Side-chain requirements for a nanobody against a UTRA domain

A binder for this site on a UTRA domain-containing protein from Hyphomicrobiales must bury nonpolar surface while accommodating the polar groups scattered through it. Helical leucine and isoleucine side chains lie near arginines and a glutamate, and a glycine-rich loop presents backbone with little side chain to grip. Polar groups that lose their water on binding generally need new partners.

The target sequence is: MPVEIDRPVAGDEVVLLERTTPQRYREWLIALTGGIEGVPAEIRNRIPAPEEELKTLLARMLPGDELWLARSRRFEPTALIGNRGIAVVRNGHAVWYRIGMHH

The starting nanobody is: QVQLVETGGGLVQAGGSLRLSCAASGRTFSLYSMAWFRQAPGTEREFVALINRDGGTFYADSVKGRFVISRDNDKNMAYLQMNSLKSEDTAIYYCGASRELPWWLAYSPKPYDYWGQGTQVTVSS

Co-folded model of the target and the binder:
């Protein structure tokens, strides 16, 4: 399986888009990639729950932390520059980031 | 970035075999999952096979038991051995590379940004 990496970040390395949940993050990625229909049916049945997929990121959260949809600061998707992902936000600043999609 | 080149396509009779190759360049190949997709005229690219960076393999039901994906990290190569070919396997075959995707999205062609030019496989009856 592809390896997903949680990265410590400084708050200015990513741009925060909106607060989210594991489920809404899942739905966001599906929408960005053209829908679930591209994923074969036999694979769709094996997709872990959104919280299980994000368990290592969630384990980094402290009380009061939030999850946010985010993107890289440098971001020109038509030029294949940047990424989109999910951040752990602490006191208004991103502290951990997982890329969900490279452009 | 990674650059990808597919080779090994051609015309083959039903029941025959072909081996497709995907040469990768540009950066560290071993960090990528490698996948093969195919596209017949008038259709969307469909998943064929994937080999993850750990060597685990996955196949579409339509090719399981007939196709074998493999990789050689020392040579920056991925391969698709296609056996018992059928007319419905006729398509342009593309290799793709990904890293840092949810594993289940690796089976969709939509999130891949790095593709080769494709290689035509034509299976005659």
């Amino acid at each position: 399986m592809p390896v997903e990496i949680d990265r410590p970040v400084a708050g200015d390395e990513v741009v925060l888009l909106e607060r989210t949940t594991p489920q809404r993050y899942r739905e966001w990625l599906i929408a960005l990639t053209g829908g679930i229909e591209g994923v074969p049916a036999e694979i769709r049945n094996r997709i872990p729950a959104p919280e299980e997929e994000l368990k290592t990121l969630l384990a980094r959260m402290l009380p009061g932390d939030e999850l946010w949809l985010a993107r890289s600061r440098r971001f020109e998707p038509t030029a294949l520059i940047g990424n989109r992902g999910i951040a752990v936000v602490r006191n208004g600043h991103a502290v951990w980031y997982r890329i969900g999609m490279h452009h | 970035q990674v650059q990808l080149v597919e080779t090994g396509g051609g015309l083959v009779q039903a029941g025959g075999s072909l081996r497709l190759s995907c040469a990768a360049s540009g950066r560290t190949f071993s960090l990528y999952s490698m996948a093969w997709f195919r596209q017949a005229p008038g259709t969307e690219r469909e998943f064929v096979a994937l080999i993850n960076r750990d060597g685990g393999t996955f196949y579409a039901d339509s090719v399981k038991g007939r196709f074998v994906i493999s990789r050689d990290n020392d040579k920056n190569m991925a391969y698709l051995q296609m056996n018992s070919l059928k007319s419905e396997d006729t398509a342009i075959y593309y290799c793709g590379a990904s890293r840092e995707l949810p594993w289940w999205l690796a089976y969709s062609p939509k999130p891949y940004d790095y593709w080769g030019q494709g290689t035509q496989v034509t299976v005659s009856s």

Residues are numbered sequentially along each chain, not by an antibody convention. Every structure and outcome described here is computed, and none is measured.

The starting nanobody engages mainly through CDR3, which contains all the positions from 99 to 114 discussed below. Each trial makes replacements in the binder and is compared with the parent sequence, the best design so far, which changes only where stated.

The first trial, N52T/E100L/L101D, is predicted to weaken binding. Position 52, in CDR2, makes no lasting contact in either form. L100 gives up the glutamate's salt bridge to target R7 and hydrogen bond to target H102, resting instead on target T33 and M101. D101, replacing a barely engaged leucine, pairs with target R98 and forms a backbone hydrogen bond with target G100. The pose shifts and binder L105 and P111 leave target T33, so the new bonds apparently fail to repay the losses.

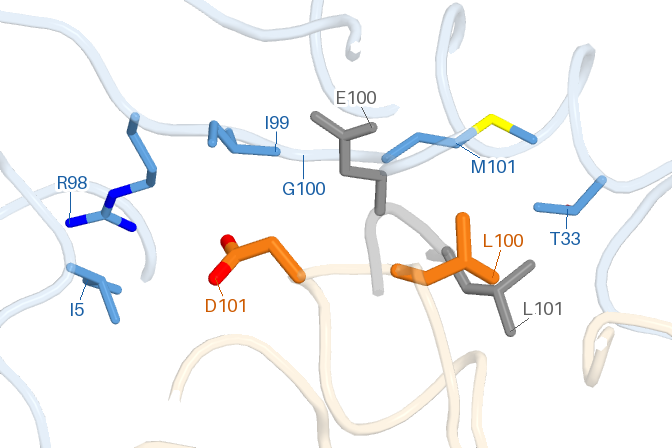
E100L/L101D near target T33, R98 and G100, with the old binder laid onto the new pose; old side chains are gray, new ones orange and target residues blue. The close-ups each come from a single predicted structure, whose polar contacts are dashed; a bond that most other predictions lack is treated as absent in the text.

With L101R/W103L/D113R, the nanobody is predicted to bind far more weakly. No reliable pose emerges. In the parent sequence, L101 and D113 only graze the target, whereas W103 lies against target M1, P2, I43, R46 and P48. Losing that broad indole surface is a plausible cause, although the added positive charge may contribute.

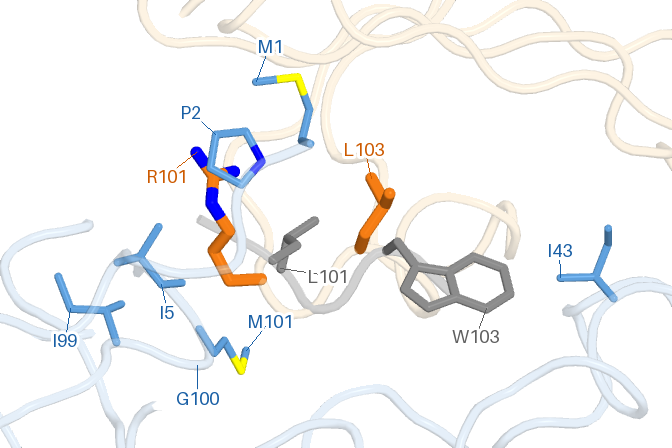
W103L/L101R with target M1, P2, I43 and G100.

L101R/P102I/W103L is expected to hurt greatly. The complex again cannot be modelled with confidence. Binder P102 originally rests on target L29, and isoleucine would relax its backbone constraint. The repeated result casts suspicion on L101R and W103L without separating them.

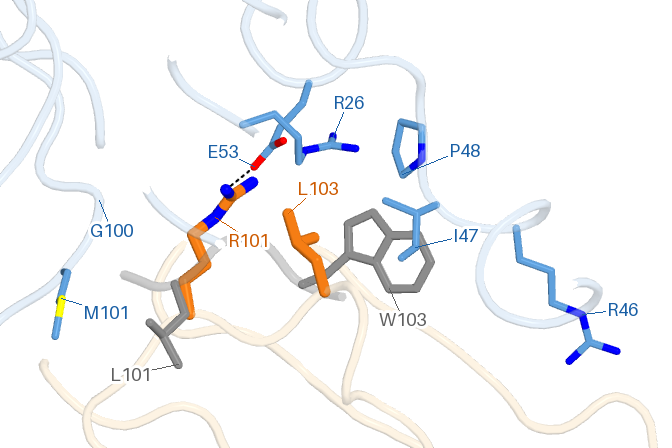
W103L/L101R with target R46, I47, P48 and G100.

The variant E100S/L101I/D113E is inferior by the score. S100 still touches target H102 but loses the hydrogen bond to it and the salt bridge to target R7, which may explain the decline. Positions 101 and 113 remain marginal. Elsewhere, binder K110 reaches target G34 while binder W104 loses target I36.

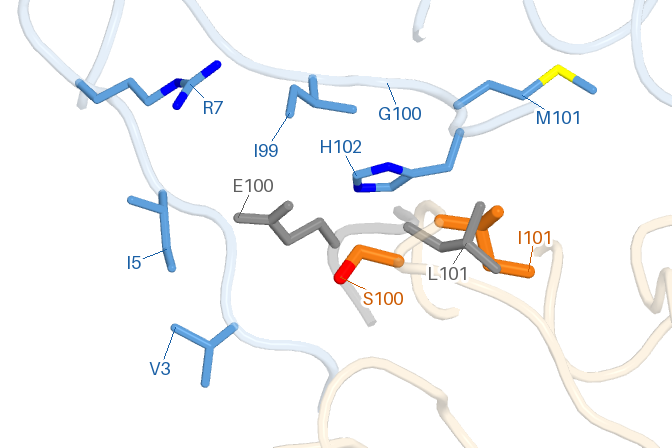
E100S/L101I with target R7, G100 and H102.

Y107F/S108R leaves predicted binding about the same. In a shifted pose, F107 covers target G38, V39 and P40, where tyrosine lay on P40 and I43. R108 trades the serine's contact with target G38 and V39 for a light touch on T33 to G35. Binder F58 and L105 gain nonpolar contacts, and framework K64 pairs with target E42, yet the rearrangement brings no net advantage.

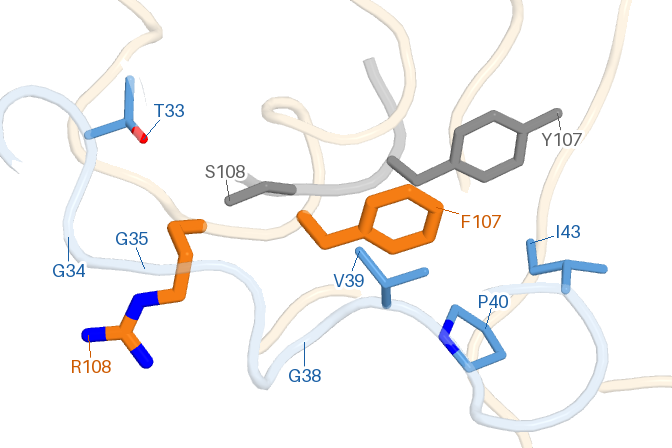
Y107F/S108R with target T33 to G35, G38 to P40 and I43.

E100W/L101K/P102Y is predicted to diminish binding sharply. No dependable pose is available to explain why. The replacements remove the partner of target R7 and the proline against target L29, and the two large rings may be hard to accommodate.

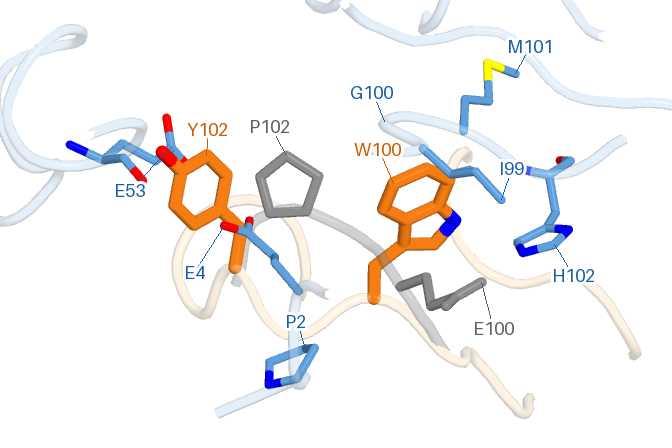
E100W/P102Y with target E53, G100 and H102, the variant laid onto the earlier design's pose.

For R53W/L101I/P102D, the prediction is much weaker binding. The binder's placement becomes uncertain. Its CDR2 residue R53 had no stable contact and L101 very little, so a carboxylate replacing the proline beside nonpolar target L29 is a reasonable, unproven suspect.

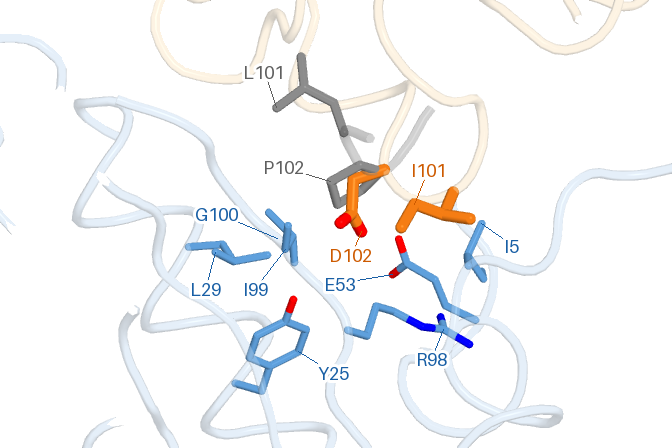
P102D/L101I with target L29, E53 and G100.

R53Q/R99Q is expected to hurt. Binder position 53 stays clear of the target. Q99 removes a positive charge near target R7 and only brushes target H102. The pose moves, with binder Y107 gaining target V39 and binder S108 losing target G38. Relieving repulsion would ordinarily help, so the contacts leave this result unexplained.

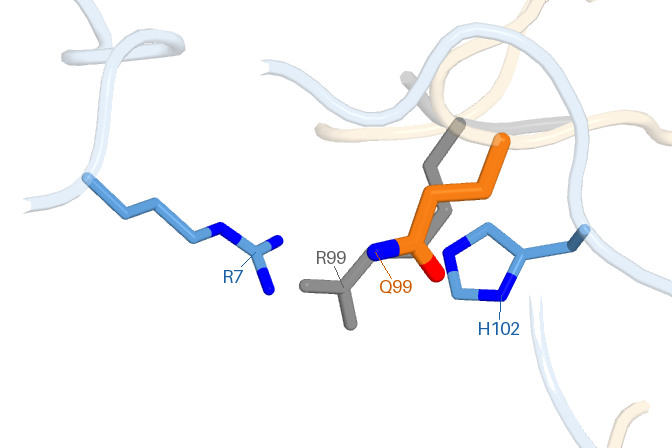
R99Q with target R7 and H102.

R53S/S108G/D113G is essentially level with the parent sequence by the score. S53 makes no lasting contact, G108 loosens against target G38 and V39, and G113 loses a faint contact with target L80, H102 and H103. Binder R99 gains a hydrogen bond to the target H103 backbone and binder K110 meets target G34, while binder Y107 leaves target P40. The three original side chains seem dispensable in this pose.

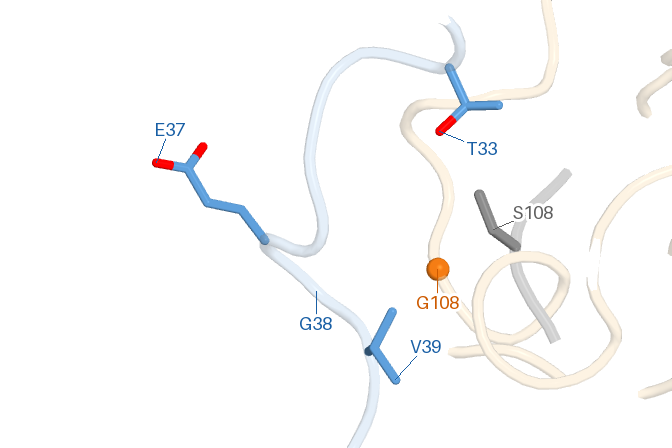
S108G with target G38 and V39.

N52L/R53I/L105R is predicted to weaken binding greatly. It yields no trustworthy pose. Neither CDR2 residue had a persistent contact, but binder L105 sat on target T33, where a long, charged arginine may fit poorly. The two new nonpolar groups in CDR2 could also matter.

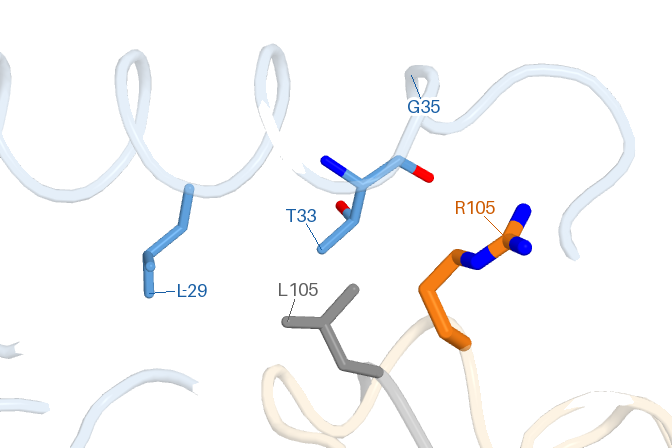
L105R with target L29, T33 and G35.

W104Y/Y107F is predicted to boost binding. It becomes the parent sequence. W104 lay against target R26, I30, I36, I47 and E53, hydrogen bonding to E53. Y104 gives up I30 and I36, adds P48, and hydrogen bonds to both R26 and E53. A phenolic hydroxyl can donate and accept, which suits this charged pair, whereas the indole NH only donates. F107 again moves from target P40 and I43 onto G38 to P40. As the pose shifts, binder K64 pairs with target E42, binder L105 reaches target I30, and binder S108 exchanges contact with target G38 for a hydrogen bond to the T33 backbone.

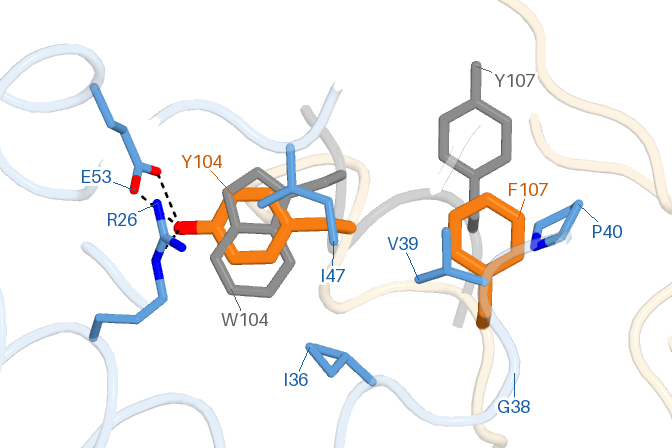
W104Y/Y107F with target R26, G38 to P40, I47 and E53.

Against this parent sequence, E100S/P102A is far inferior by the score. Both positions touch the target only lightly, near its E53, G100 and H102, before and after replacement. However, the pose moves and binder D113 and Y114 both lose target L80. An effect on the shape of CDR3, perhaps from losing the rigid proline, seems more likely than the loss of a local contact.

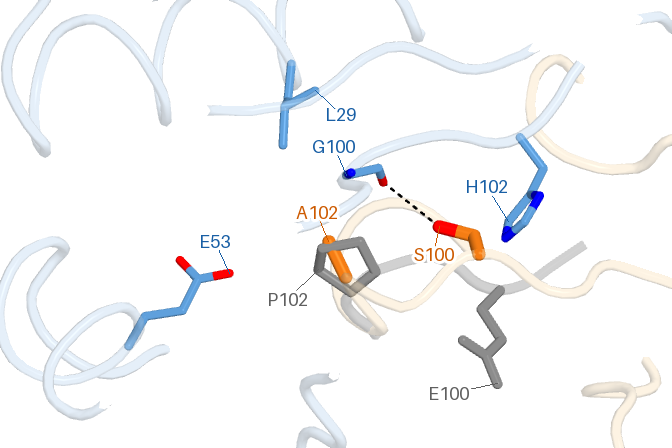
E100S/P102A with target L29, E53, G100 and H102.

The single replacement R99K has little predicted effect. Lysine lies against target H102 as arginine did, suggesting that either long, basic side chain serves. Binder K110 gains contact with target L32, including a hydrogen bond to its backbone, while binder Y114 loses target L80.

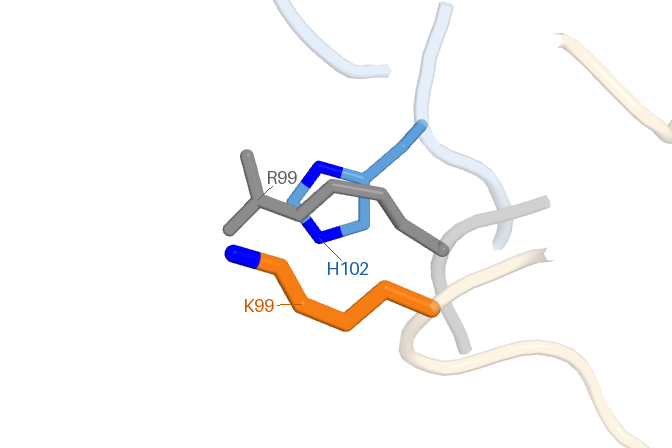
R99K with target H102.

The variant R99N/L101W/Y114R is predicted to bind more weakly. The shorter N99 scarcely reaches target H102, and R114 lacks the tyrosine's contact with target L80. Despite its size, W101 only skims target G100 and M101, so it probably offers little compensation.

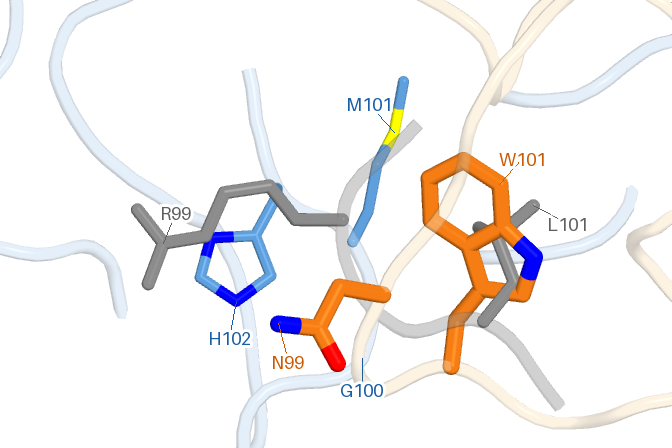
L101W/R99N with target G100, M101 and H102.

The reversion Y104W is expected to hurt greatly. Tryptophan recovers target I30 and I36 and keeps a hydrogen bond to target E53, but loses the one to target R26 and the contact with P48. Binder E100 and F107 gain target I99 and I43, respectively, while binder D113 loses target L80. Because only one residue changes, the preference for tyrosine is isolated here, and satisfying both charged partners appears to outweigh a larger ring.

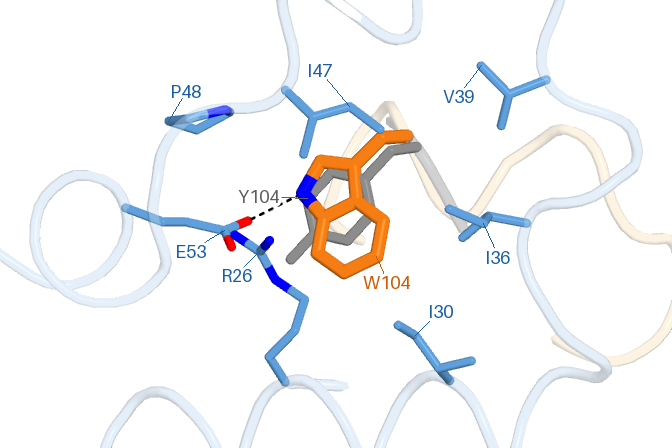
Y104W with target R26, I30, I36, I47 and E53.

R99F/Y104T is predicted to diminish binding severely. No credible pose is found. Threonine retains a hydroxyl but is probably too short to reach target R26 and E53 or to cover I47 and P48. The loss of binder R99 from beside target H102 may share the responsibility.

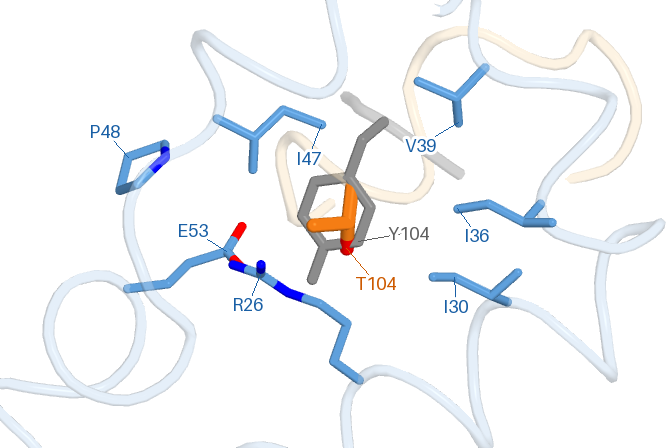
Y104T with target R26, I47, P48 and E53.

With L105F/F107Y/D113Y, binding is predicted to weaken greatly. F105 keeps target I30 and T33 but loses L29. Y107 leaves target G38 to P40 for I43, and Y113 lacks the aspartate's contacts with target L80 and H103. In the shifted pose, binder S108 returns to target G38 and V39 but loses its backbone hydrogen bond, binder W103 leaves target R46, and the salt bridge from binder K64 breaks. These scattered losses suggest a poorer overall fit that cannot be assigned to one replacement.

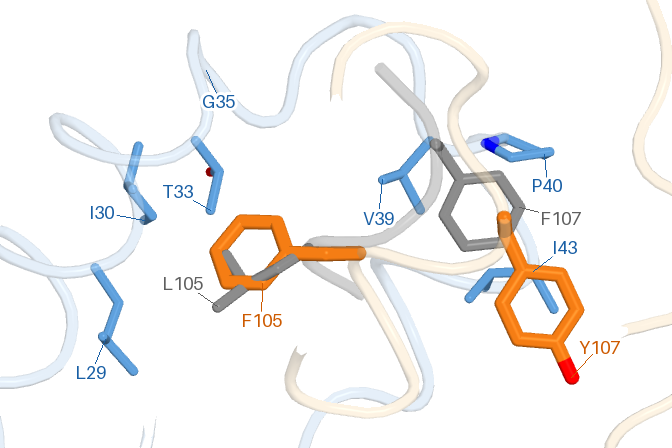
L105F/F107Y with target L29, I30, T33, V39, P40 and I43.

S108R alone is predicted to strengthen binding. It is carried into the parent sequence. The contacts explain this poorly, since arginine surrenders the serine's hydrogen bond to the target T33 backbone and only skirts T33, G34 and G35. Binder K110 does gain target L32. The same replacement brought no net gain when paired with Y107F in the W104 background, so its value may depend on its neighbours.

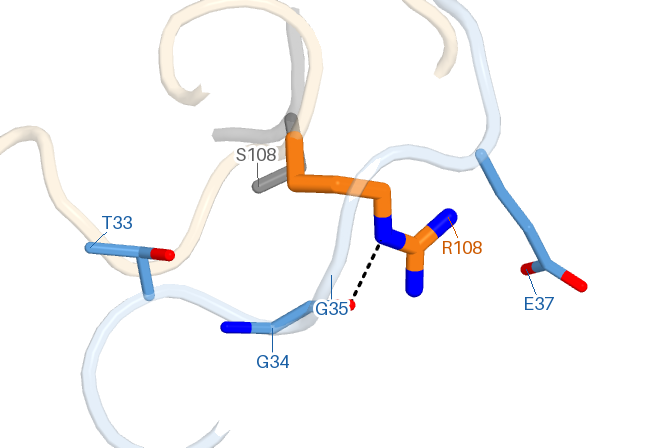
S108R with target T33, G34, G35 and E37.

F58L/D113R/Y114L is superior by the score. All three replacements are kept. In CDR2, L58 retains only a trace of the phenylalanine's contact with target I43. R113 rests on target L80 as aspartate did, L114 loses the tyrosine's contact with L80, and binder W103 gains target V39. Smaller peripheral side chains may let CDR3 settle better, but no single replacement can be credited.

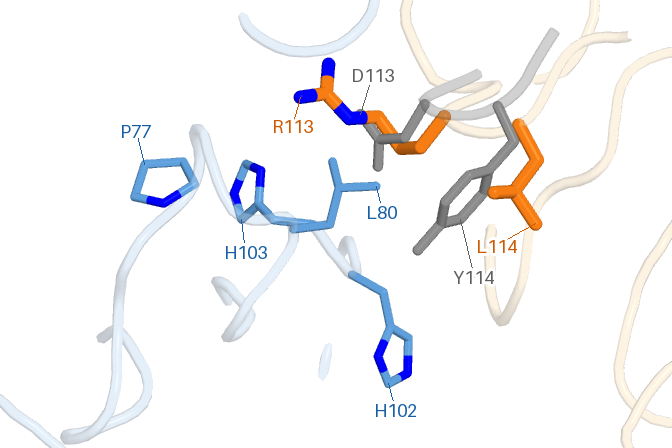
D113R/Y114L with target P77, L80, H102 and H103.

The best design overall therefore carries F58L/W104Y/Y107F/S108R/D113R/Y114L. It is predicted to bind far more tightly than the starting nanobody, although its modelled interface is only moderately confident.

Its sequence is: QVQLVETGGGLVQAGGSLRLSCAASGRTFSLYSMAWFRQAPGTEREFVALINRDGGTLYADSVKGRFVISRDNDKNMAYLQMNSLKSEDTAIYYCGASRELPWYLAFRPKPYRLWGQGTQVTVSS

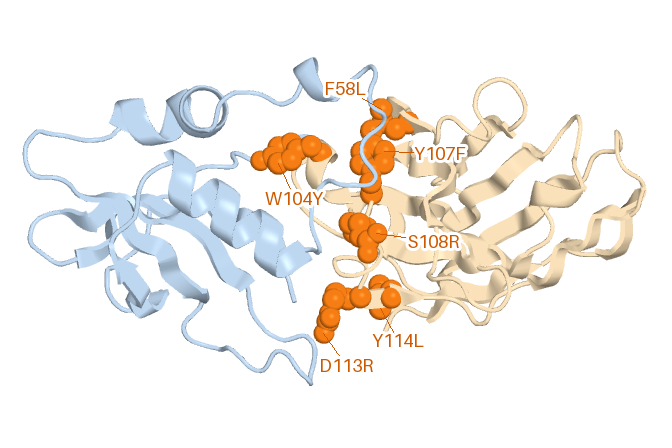
The whole final complex, with the target pale blue, the binder pale orange and side chains that differ from the start shown as orange spheres.

For this target, the predictions favor an interface carried by binder positions 103 to 108. The clearest preference is tyrosine at 104, whose ring covers target I47 and P48 while its hydroxyl can serve both R26 and E53. Around it, the best model places tryptophan at 103 against target V39, I43, R46 and I47, leucine at 105 against L29, I30 and T33, and phenylalanine at 107 over G38 to P40, although none of these is tested alone. Arginine is favored at 108, where it ultimately hydrogen bonds to the target G34 backbone. Support comes from binder K110 and P111 near target T33, a long, basic residue at 99 against target H102, binder R113 on target L80, and framework K64 paired with target E42.

The predictions argue against tryptophan at 104 and, less directly, against a short side chain there. Shrinking W103, placing charge or bulk at 105, and replacing E100 or P102 also accompany weaker predicted binding, always in combination with other changes. The favored pattern is a CDR3 that keeps its shape, covers the target's nonpolar patches and gives the adjoining charges hydrogen-bonding partners.